# Fitting a minibinder to a ketosteroid isomerase-like protein

The binding site on this ketosteroid isomerase-like protein from Actinomycetes posed a problem of mixed chemistry. Acidic side chains lay among aromatic rings and arginines, spread over helix, strand and loop. Covering such a surface means taking water away from charged groups, at a cost that the new contacts have to repay.

Every structure and binding effect described here came from computation rather than experiment.

Target sequence: MISAQKTIEAHLAAIAGRDLEAYAETLHDDVIVVLPNGKTLEGREAVLEFHREWFSELDWTQKMCRIWEKETEGTLVSVYEADYHEGDYHARNLVSLVFTRVGDAWLLLHDQNTRL

Starting minibinder: FITAEEFVEILEETGLLRELRELFGRYQDAAAERAKRQVQRILRVLEYYGTGTREELQRIIAYLERVVLSAAPPAERERLREAFAAVRRRLAQ

Computed backbone of the complex, before any changes:
Amino acid sequence: MISAQKTIEAHLAAIAGRDLEAYAETLHDDVIVVLPNGKTLEGREAVLEFHREWFSELDWTQKMCRIWEKETEGTLVSVYEADYHEGDYHARNLVSLVFTRVGDAWLLLHDQNTRL
Amino acid sequence: FITAEEFVEILEETGLLRELRELFGRYQDAAAERAKRQVQRILRVLEYYGTGTREELQRIIAYLERVVLSAAPPAERERLREAFAAVRRRLAQ
Repeated sequence: MISAQKTIEAHLAAIAGRDLEAYAETLHDDVIVVLPNGKTLEGREAVLEFHREWFSELDWTQKMCRIWEKETEGTLVSVYEADYHEGDYHARNLVSLVFTRVGDAWLLLHDQNTRL
Repeated sequence: FITAEEFVEILEETGLLRELRELFGRYQDAAAERAKRQVQRILRVLEYYGTGTREELQRIIAYLERVVLSAAPPAERERLREAFAAVRRRLAQ
């Protein structure tokens, strides 16, 4: 069984490296991503389609600083301040990630983005 | 505070979107295509990552102007500057 910590490290590394295949391996089938504008991406296909476009862009950077994390049996919640830049565009977001245990794996179930 | 939808309406009402469509329809060299992608990308980012204050959107308009003017032939630049200025005035209201 891969630990929850190893899964979240792989998830963040996949984003930083723009590695869509590695990113996809960390997703729960029923994953939901809430964008900073409040729109939801529901399910693996919608989430991957959005991230395929995002990872294809080379001019952005995002620094993730963890501010809080709690693991209970079957659940890992981890919260980050994300400092995002693309050209002169700059945004800060709180990113709340919820991973849940599915068999021997930990998979991302919920990704909440809140504009600061 | 201006929503992404309100910002697009400003870009339409001032004529900037029309000017950009005409520019990118007329010029399709590598610089123009790169500028077009950057404009489209920033508009998508505004749609998905948040809304902005009037001050934030002024900075974004300045960025888009730099991107567009760097790709535009000299003959187009004054008209484009005027369209971007109209957006900035609208944002200041």

The 93-residue binder met the target mainly through its third and fourth helices. Each step mutated the incumbent, the best design up to that point, and was compared with it.

## Step 1: p.Gln38Arg + p.Ile42Met + p.Thr51Arg

Together, p.Gln38Arg + p.Ile42Met + p.Thr51Arg made predicted binding far better. In the binder's third helix, Gln38 had only grazed target Asp59, whereas Arg38 formed salt bridges with target Glu57, Asp59 and Glu86. Met42 settled against target Glu86 and Tyr89, which isoleucine had scarcely reached. Binder loop residue 51 kept its backbone hydrogen bond to target Arg115.

Charge pairing and closer packing probably helped, though no mutation could be credited alone. All three were carried forward.

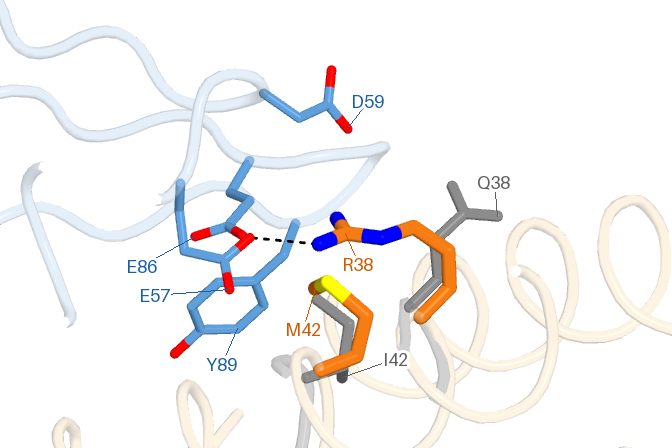
Binder mutations p.Gln38Arg + p.Ile42Met, with old side chains in gray, new ones in orange, and target Glu57, Asp59, Glu86 and Tyr89 in blue. Here and below, any dashes link polar atoms that lie close in one sampled model; the text follows the consensus of the predictions, so the two can differ.

## Step 2: p.Ile60Lys

Due to p.Ile60Lys, the modelled interaction was severely undermined. Ile60, in the binder's fourth helix, had rested against target Tyr89, and the lysine variant could not be placed reliably on the target. A charged amine was probably a poor replacement for branched hydrocarbon beside that ring. Isoleucine stayed.

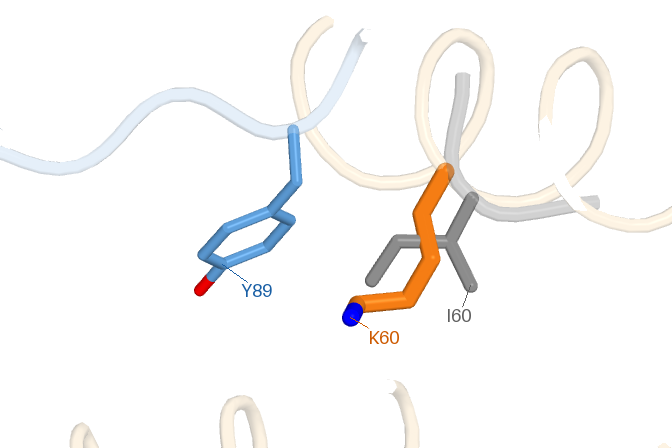
The binder's p.Ile60Lys beside target Tyr89.

## Step 3: p.Arg41Lys

The p.Arg41Lys variant was predicted to bind far less strongly than the incumbent. From the binder's third helix, Arg41 had lain against target Glu57 and Glu86, forming a salt bridge with the latter and a hydrogen bond with target Tyr84. Lysine gave no dependable binding arrangement and was discarded. Since it preserved the charge, the reach and hydrogen bonding of arginine's flat guanidinium group seemed to matter.

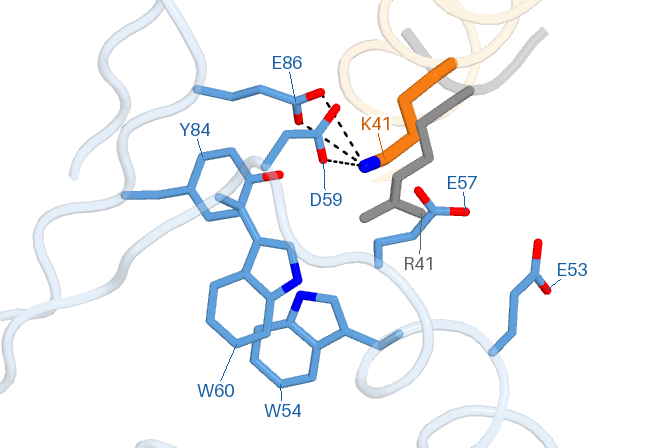
The binder's p.Arg41Lys among target residues including Glu57, Tyr84 and Glu86.

## Step 4: p.Tyr49Gln

With p.Tyr49Gln, the binder was expected to grip the target better. Tyr49, at the end of its third helix, had touched target Pro36, Tyr84, Tyr89, Ala91 and Arg115. Glutamine kept the packing with Pro36, Tyr89 and Arg115 and added a hydrogen bond to that arginine. A slimmer amide apparently suited this partly polar spot, even with less packing. The variant became the incumbent.

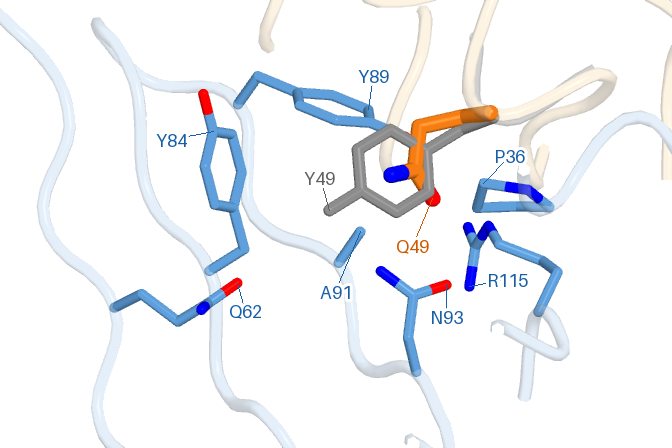
The binder's p.Tyr49Gln, with target neighbours including Pro36, Tyr89 and Arg115.

## Step 5: p.Arg59Gly

Against the target, the p.Arg59Gly variant performed far better than the incumbent in the predictions. Arg59, in the binder's fourth helix, had leaned on target Asp88, while glycine merely brushed target Asp88 and Tyr89. Other binder residues gained contacts: Glu56 met target Ala91, Ala62 met target Asp88, and Tyr63 made a backbone hydrogen bond with that aspartate. Binder Gln49 lost its packing with target Tyr89.

Removing a bulky side chain may have let the helix sit closer, outweighing glycine's usual cost to helix stability. The mutation was kept.

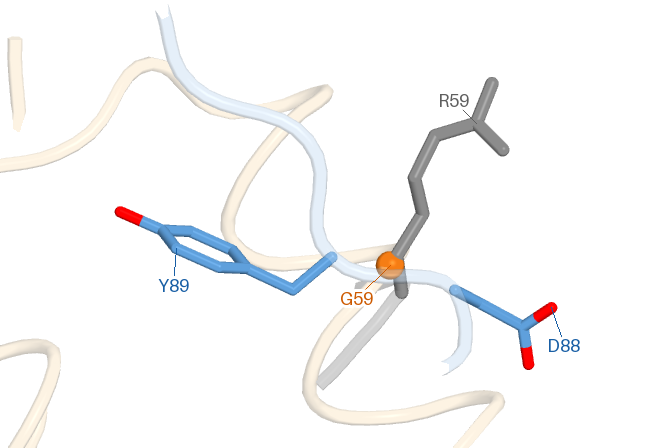
The binder's p.Arg59Gly facing target Asp88 and Tyr89.

## Step 6: p.Glu56Val

The mutation p.Glu56Val made computed binding far worse. In the binder's fourth helix, Glu56 had formed a salt bridge with target Arg115 and touched target Tyr89 and Ala91. Valine retained only the Tyr89 contact. Binder Gln49 also stopped packing against target Arg115, and the Ala62 contact and Tyr63 backbone hydrogen bond with target Asp88 disappeared. Losing the charge pair plausibly loosened its surroundings, and glutamate stayed.

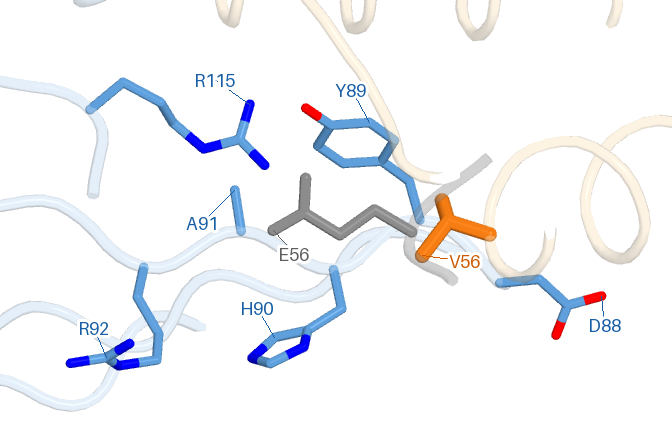
The binder's p.Glu56Val near target Asp88, Tyr89, Ala91 and Arg115.

## Step 7: p.Arg41Met + p.Ile60Val + p.Ala62Ile

Owing to p.Arg41Met + p.Ile60Val + p.Ala62Ile, the predicted interaction weakened. Binder Met41 lay against target Glu53 and Glu57 but lacked arginine's polar links to target Tyr84 and Glu86. On the fourth helix, Val60 and Ile62 still touched target Tyr89 and Asp88, respectively, although binder Tyr63 traded its backbone hydrogen bond with target Asp88 for a hydrogen bond to target Asp59. The missing arginine was a likely contributor, but the effects could not be separated. None of the mutations was kept.

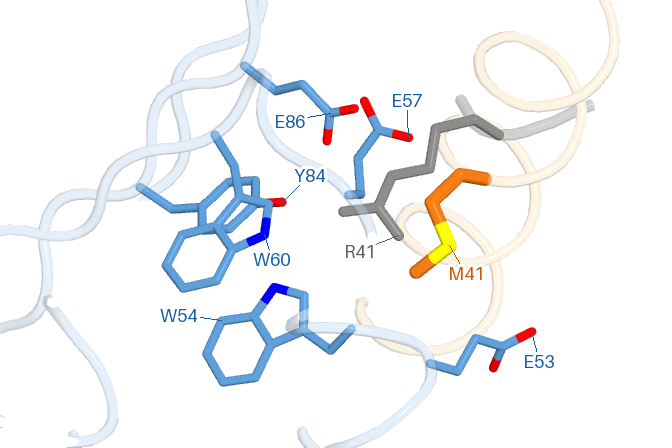
The binder's p.Arg41Met with target Glu53, Glu57, Tyr84 and Glu86.

## Step 8: p.Arg66Asn

In the model, the p.Arg66Asn variant bound less strongly than the incumbent. Arg66 had reached from the binder's fourth helix to form a salt bridge with target Asp88, whereas asparagine found no lasting partner. Binder Ala62's packing and Tyr63's backbone hydrogen bond with that aspartate went too. A short, neutral side chain probably could not secure this target loop, and arginine remained.

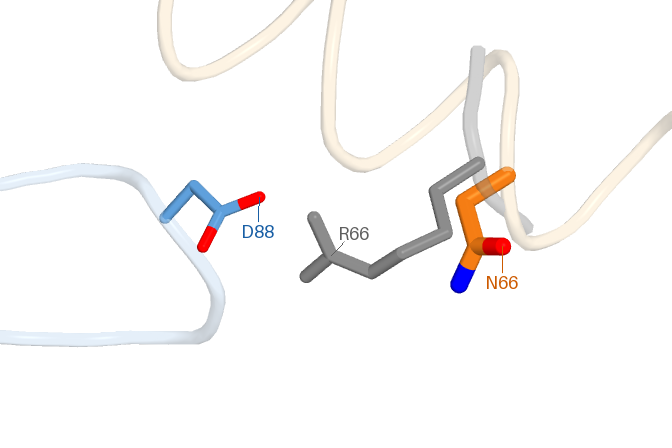
The binder's p.Arg66Asn opposite target Asp88.

## Step 9: p.Glu47Lys + p.Tyr63Leu + p.Arg66Ser

With p.Glu47Lys + p.Tyr63Leu + p.Arg66Ser, the binder's predicted grip was far worse. Its third-helix residue 47 kept a backbone hydrogen bond to target Asn37. On the fourth helix, Leu63 still touched target Glu86 and Gly87 but lost tyrosine's contacts with target Asp88, and Ser66 gave up the salt bridge there. This again suggested that holding Asp88 mattered, without isolating a cause. The incumbent stood.

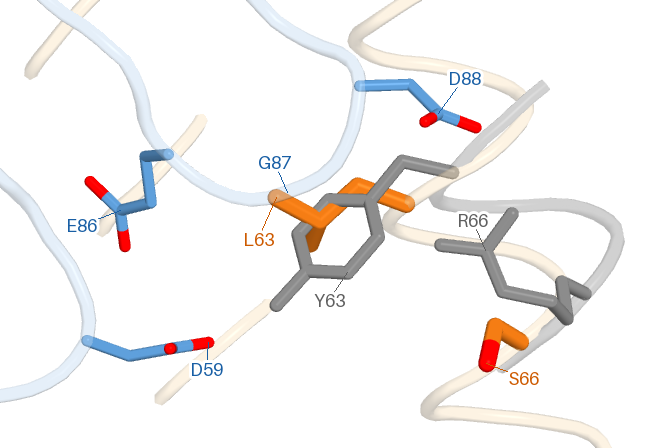
The binder's p.Tyr63Leu + p.Arg66Ser alongside target Asp59, Glu86, Gly87 and Asp88.

## Step 10: p.Phe1Leu

The p.Phe1Leu variant performed about on par with the incumbent in computed binding. At the binder's N-terminus, phenylalanine had skimmed target Arg115 and Leu116, and leucine skimmed only Arg115. Elsewhere, binder Tyr63 gained a hydrogen bond to target Asp59, while binder Gln49 lost its bond to target Arg115. The position seemed peripheral, and the mutation was not adopted.

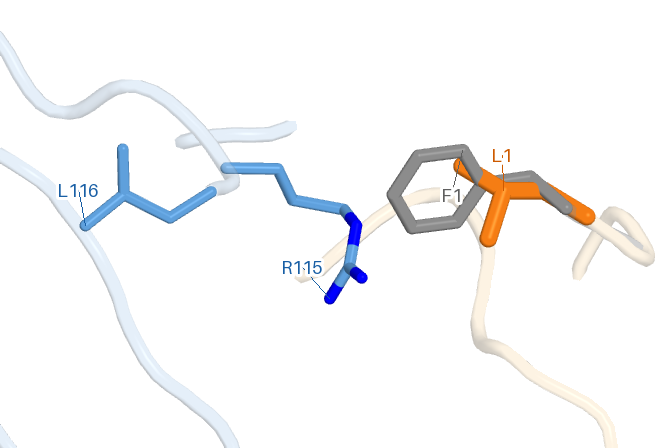
The binder's p.Phe1Leu by target Arg115 and Leu116.

## Step 11: p.Glu56Phe

Introducing p.Glu56Phe made modelled binding far worse. The ring lay against target Asp88 and Tyr89, but glutamate's contact with target Ala91 and salt bridge to target Arg115 were gone. As with valine, hydrophobic packing apparently could not replace the charge pair. The incumbent was unchanged.

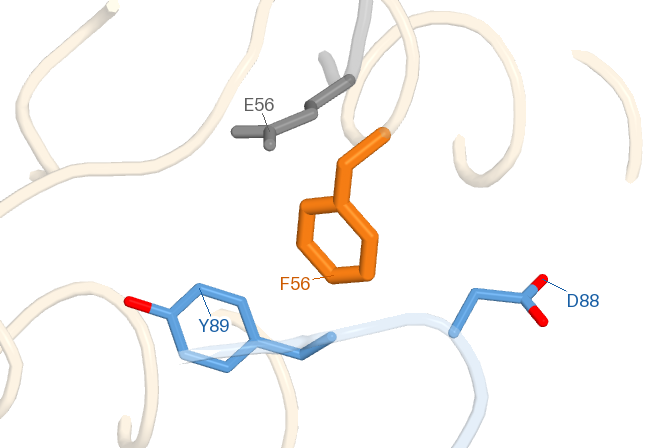
The binder's p.Glu56Phe near target Asp88 and Tyr89, with the old binder laid onto the new pose.

## Step 12: p.Glu56Trp

Because of p.Glu56Trp, the predicted interaction suffered badly. Where glutamate had paired with target Arg115, tryptophan offered bulk and no charge, and no trustworthy arrangement of the complex emerged. Crowding was possible, but the missing carboxylate better explained why the smaller valine had also fared poorly. Glutamate stayed.

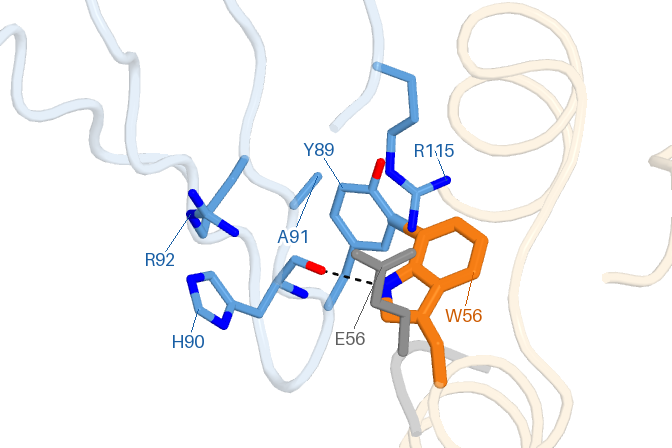
The binder's p.Glu56Trp with target Tyr89, His90, Ala91, Arg92 and Arg115.

## Step 13: p.Gln49Ser + p.Arg51Glu + p.Tyr63Lys

The p.Gln49Ser + p.Arg51Glu + p.Tyr63Lys variant was expected to bind far less strongly than the incumbent. Binder Gln49 had hydrogen-bonded to target Asn93 and Arg115, Arg51 had made a backbone bond with that arginine, and Tyr63 had covered target Glu86 through Asp88. The variant's placement was too uncertain to show which contacts survived, and it was dropped.

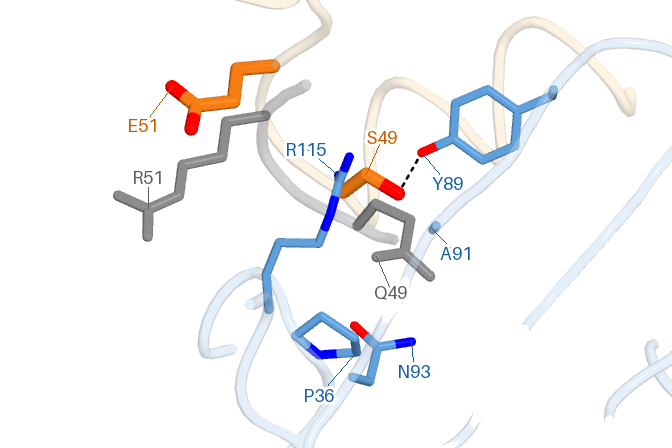
The binder's p.Gln49Ser + p.Arg51Glu amid target residues including Pro36, Asn93 and Arg115.

## Step 14: p.Tyr48Lys + p.Gln49Val + p.Arg51Tyr

With p.Tyr48Lys + p.Gln49Val + p.Arg51Tyr, the binder gripped far worse in the model. Its third-helix Tyr48 had nestled against target Leu35 and Phe50, with a backbone-to-backbone hydrogen bond to target Asn37. Lysine may have been ill suited to that hydrophobic patch, and valine lacked Gln49's hydrogen-bonding amide. With loop residue 51 also changed and no reliable complex to inspect, the cause remained open. The incumbent held.

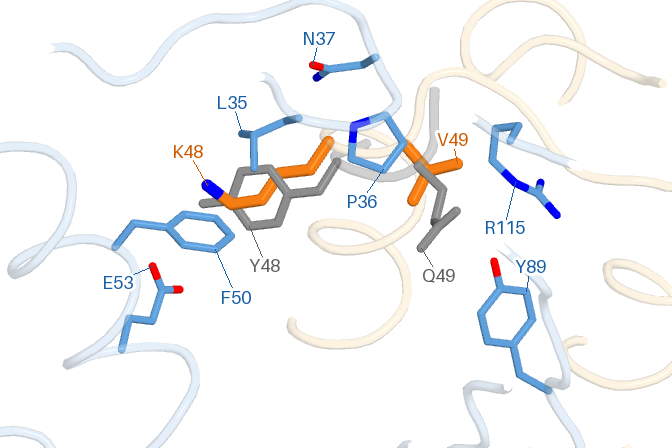
The binder's p.Tyr48Lys + p.Gln49Val near target Leu35, Pro36, Asn37 and Phe50, with the variant laid onto the earlier design's pose.

## Step 15: p.Gly50Asp + p.Glu56Lys + p.Arg66Glu

Against the target, p.Gly50Asp + p.Glu56Lys + p.Arg66Glu was predicted to perform far worse than the incumbent. Binder loop residue Gly50 had hardly touched target Asn37, while Glu56 and Arg66 had paired with target Arg115 and Asp88. Reversing those binder charges could have turned attraction into repulsion, though the variant could not be positioned well enough to check. It was set aside.

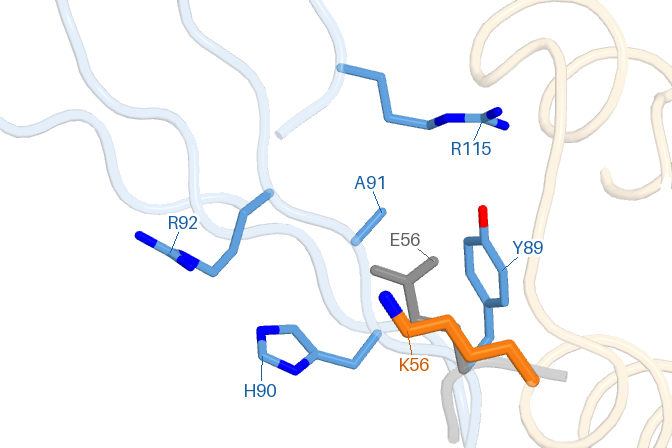
The binder's p.Glu56Lys beside target residues including Tyr89, Arg92 and Arg115.

## Step 16: p.Arg41Lys + p.Gln49Arg + p.Glu56His

Combining p.Arg41Lys + p.Gln49Arg + p.Glu56His made predicted binding far worse. Binder Arg41 had held target Tyr84 and Glu86, and binder Gln49 and Glu56 had both engaged target Arg115. The new contacts could not be established. Lys41 had already been damaging alone, and adding positive charge while removing an acid near Arg115 may also have hurt. The incumbent remained.

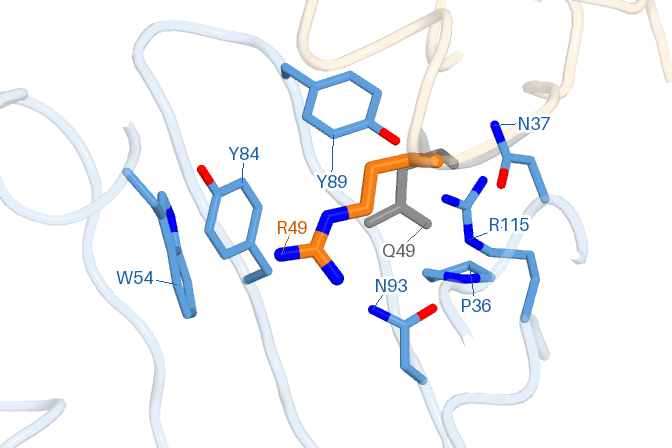
The binder's p.Gln49Arg with target neighbours including Pro36, Tyr89, Asn93 and Arg115.

## What this target wants from a binder

The best design came from step 5 and carried p.Gln38Arg + p.Ile42Met + p.Tyr49Gln + p.Thr51Arg + p.Arg59Gly. Its predicted binding was far better than the starting design's, and its interface was modelled with confidence.

Final minibinder: FITAEEFVEILEETGLLRELRELFGRYQDAAAERAKRRVQRMLRVLEYQGRGTREELQGIIAYLERVVLSAAPPAERERLREAFAAVRRRLAQ

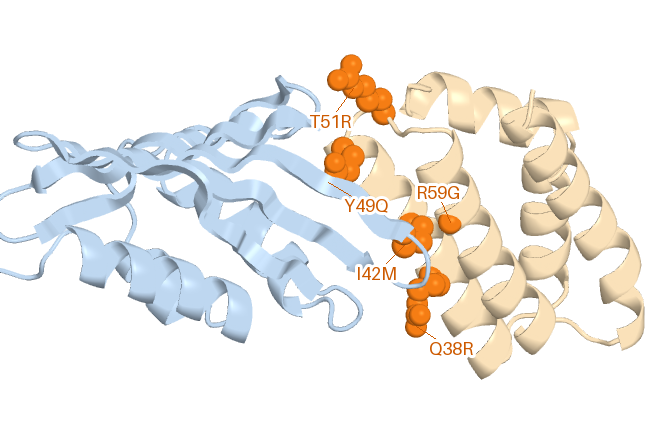
The whole final complex, with the target in pale blue, the binder in pale orange, and side chains that differ from the start as orange spheres.

The predictions favored charges matched locally to the target. Binder arginines at 38, 41 and 66 paired with target Asp59, Glu86 and Asp88, respectively, while the unmutated Arg44 paired with target Glu53. Target Arg115 was best served by a glutamate at binder position 56 and a neutral, hydrogen-bonding glutamine at 49.

Between those polar links, the favored design set hydrophobic Met42, Val45 and Ile60 against target Tyr89. Its aromatic Tyr48 covered target Leu35 and Phe50, and its Tyr63 lay along target Glu86 through Asp88, although changes at 38, 42, 48 and 63 were tested only in combinations. At binder position 59, glycine far outdid arginine, apparently by making room.

The clearest things to avoid in the binder, according to the predictions, were lysine at 41 or 60, a hydrophobic replacement for the acid at 56, and a short, neutral side chain at 66.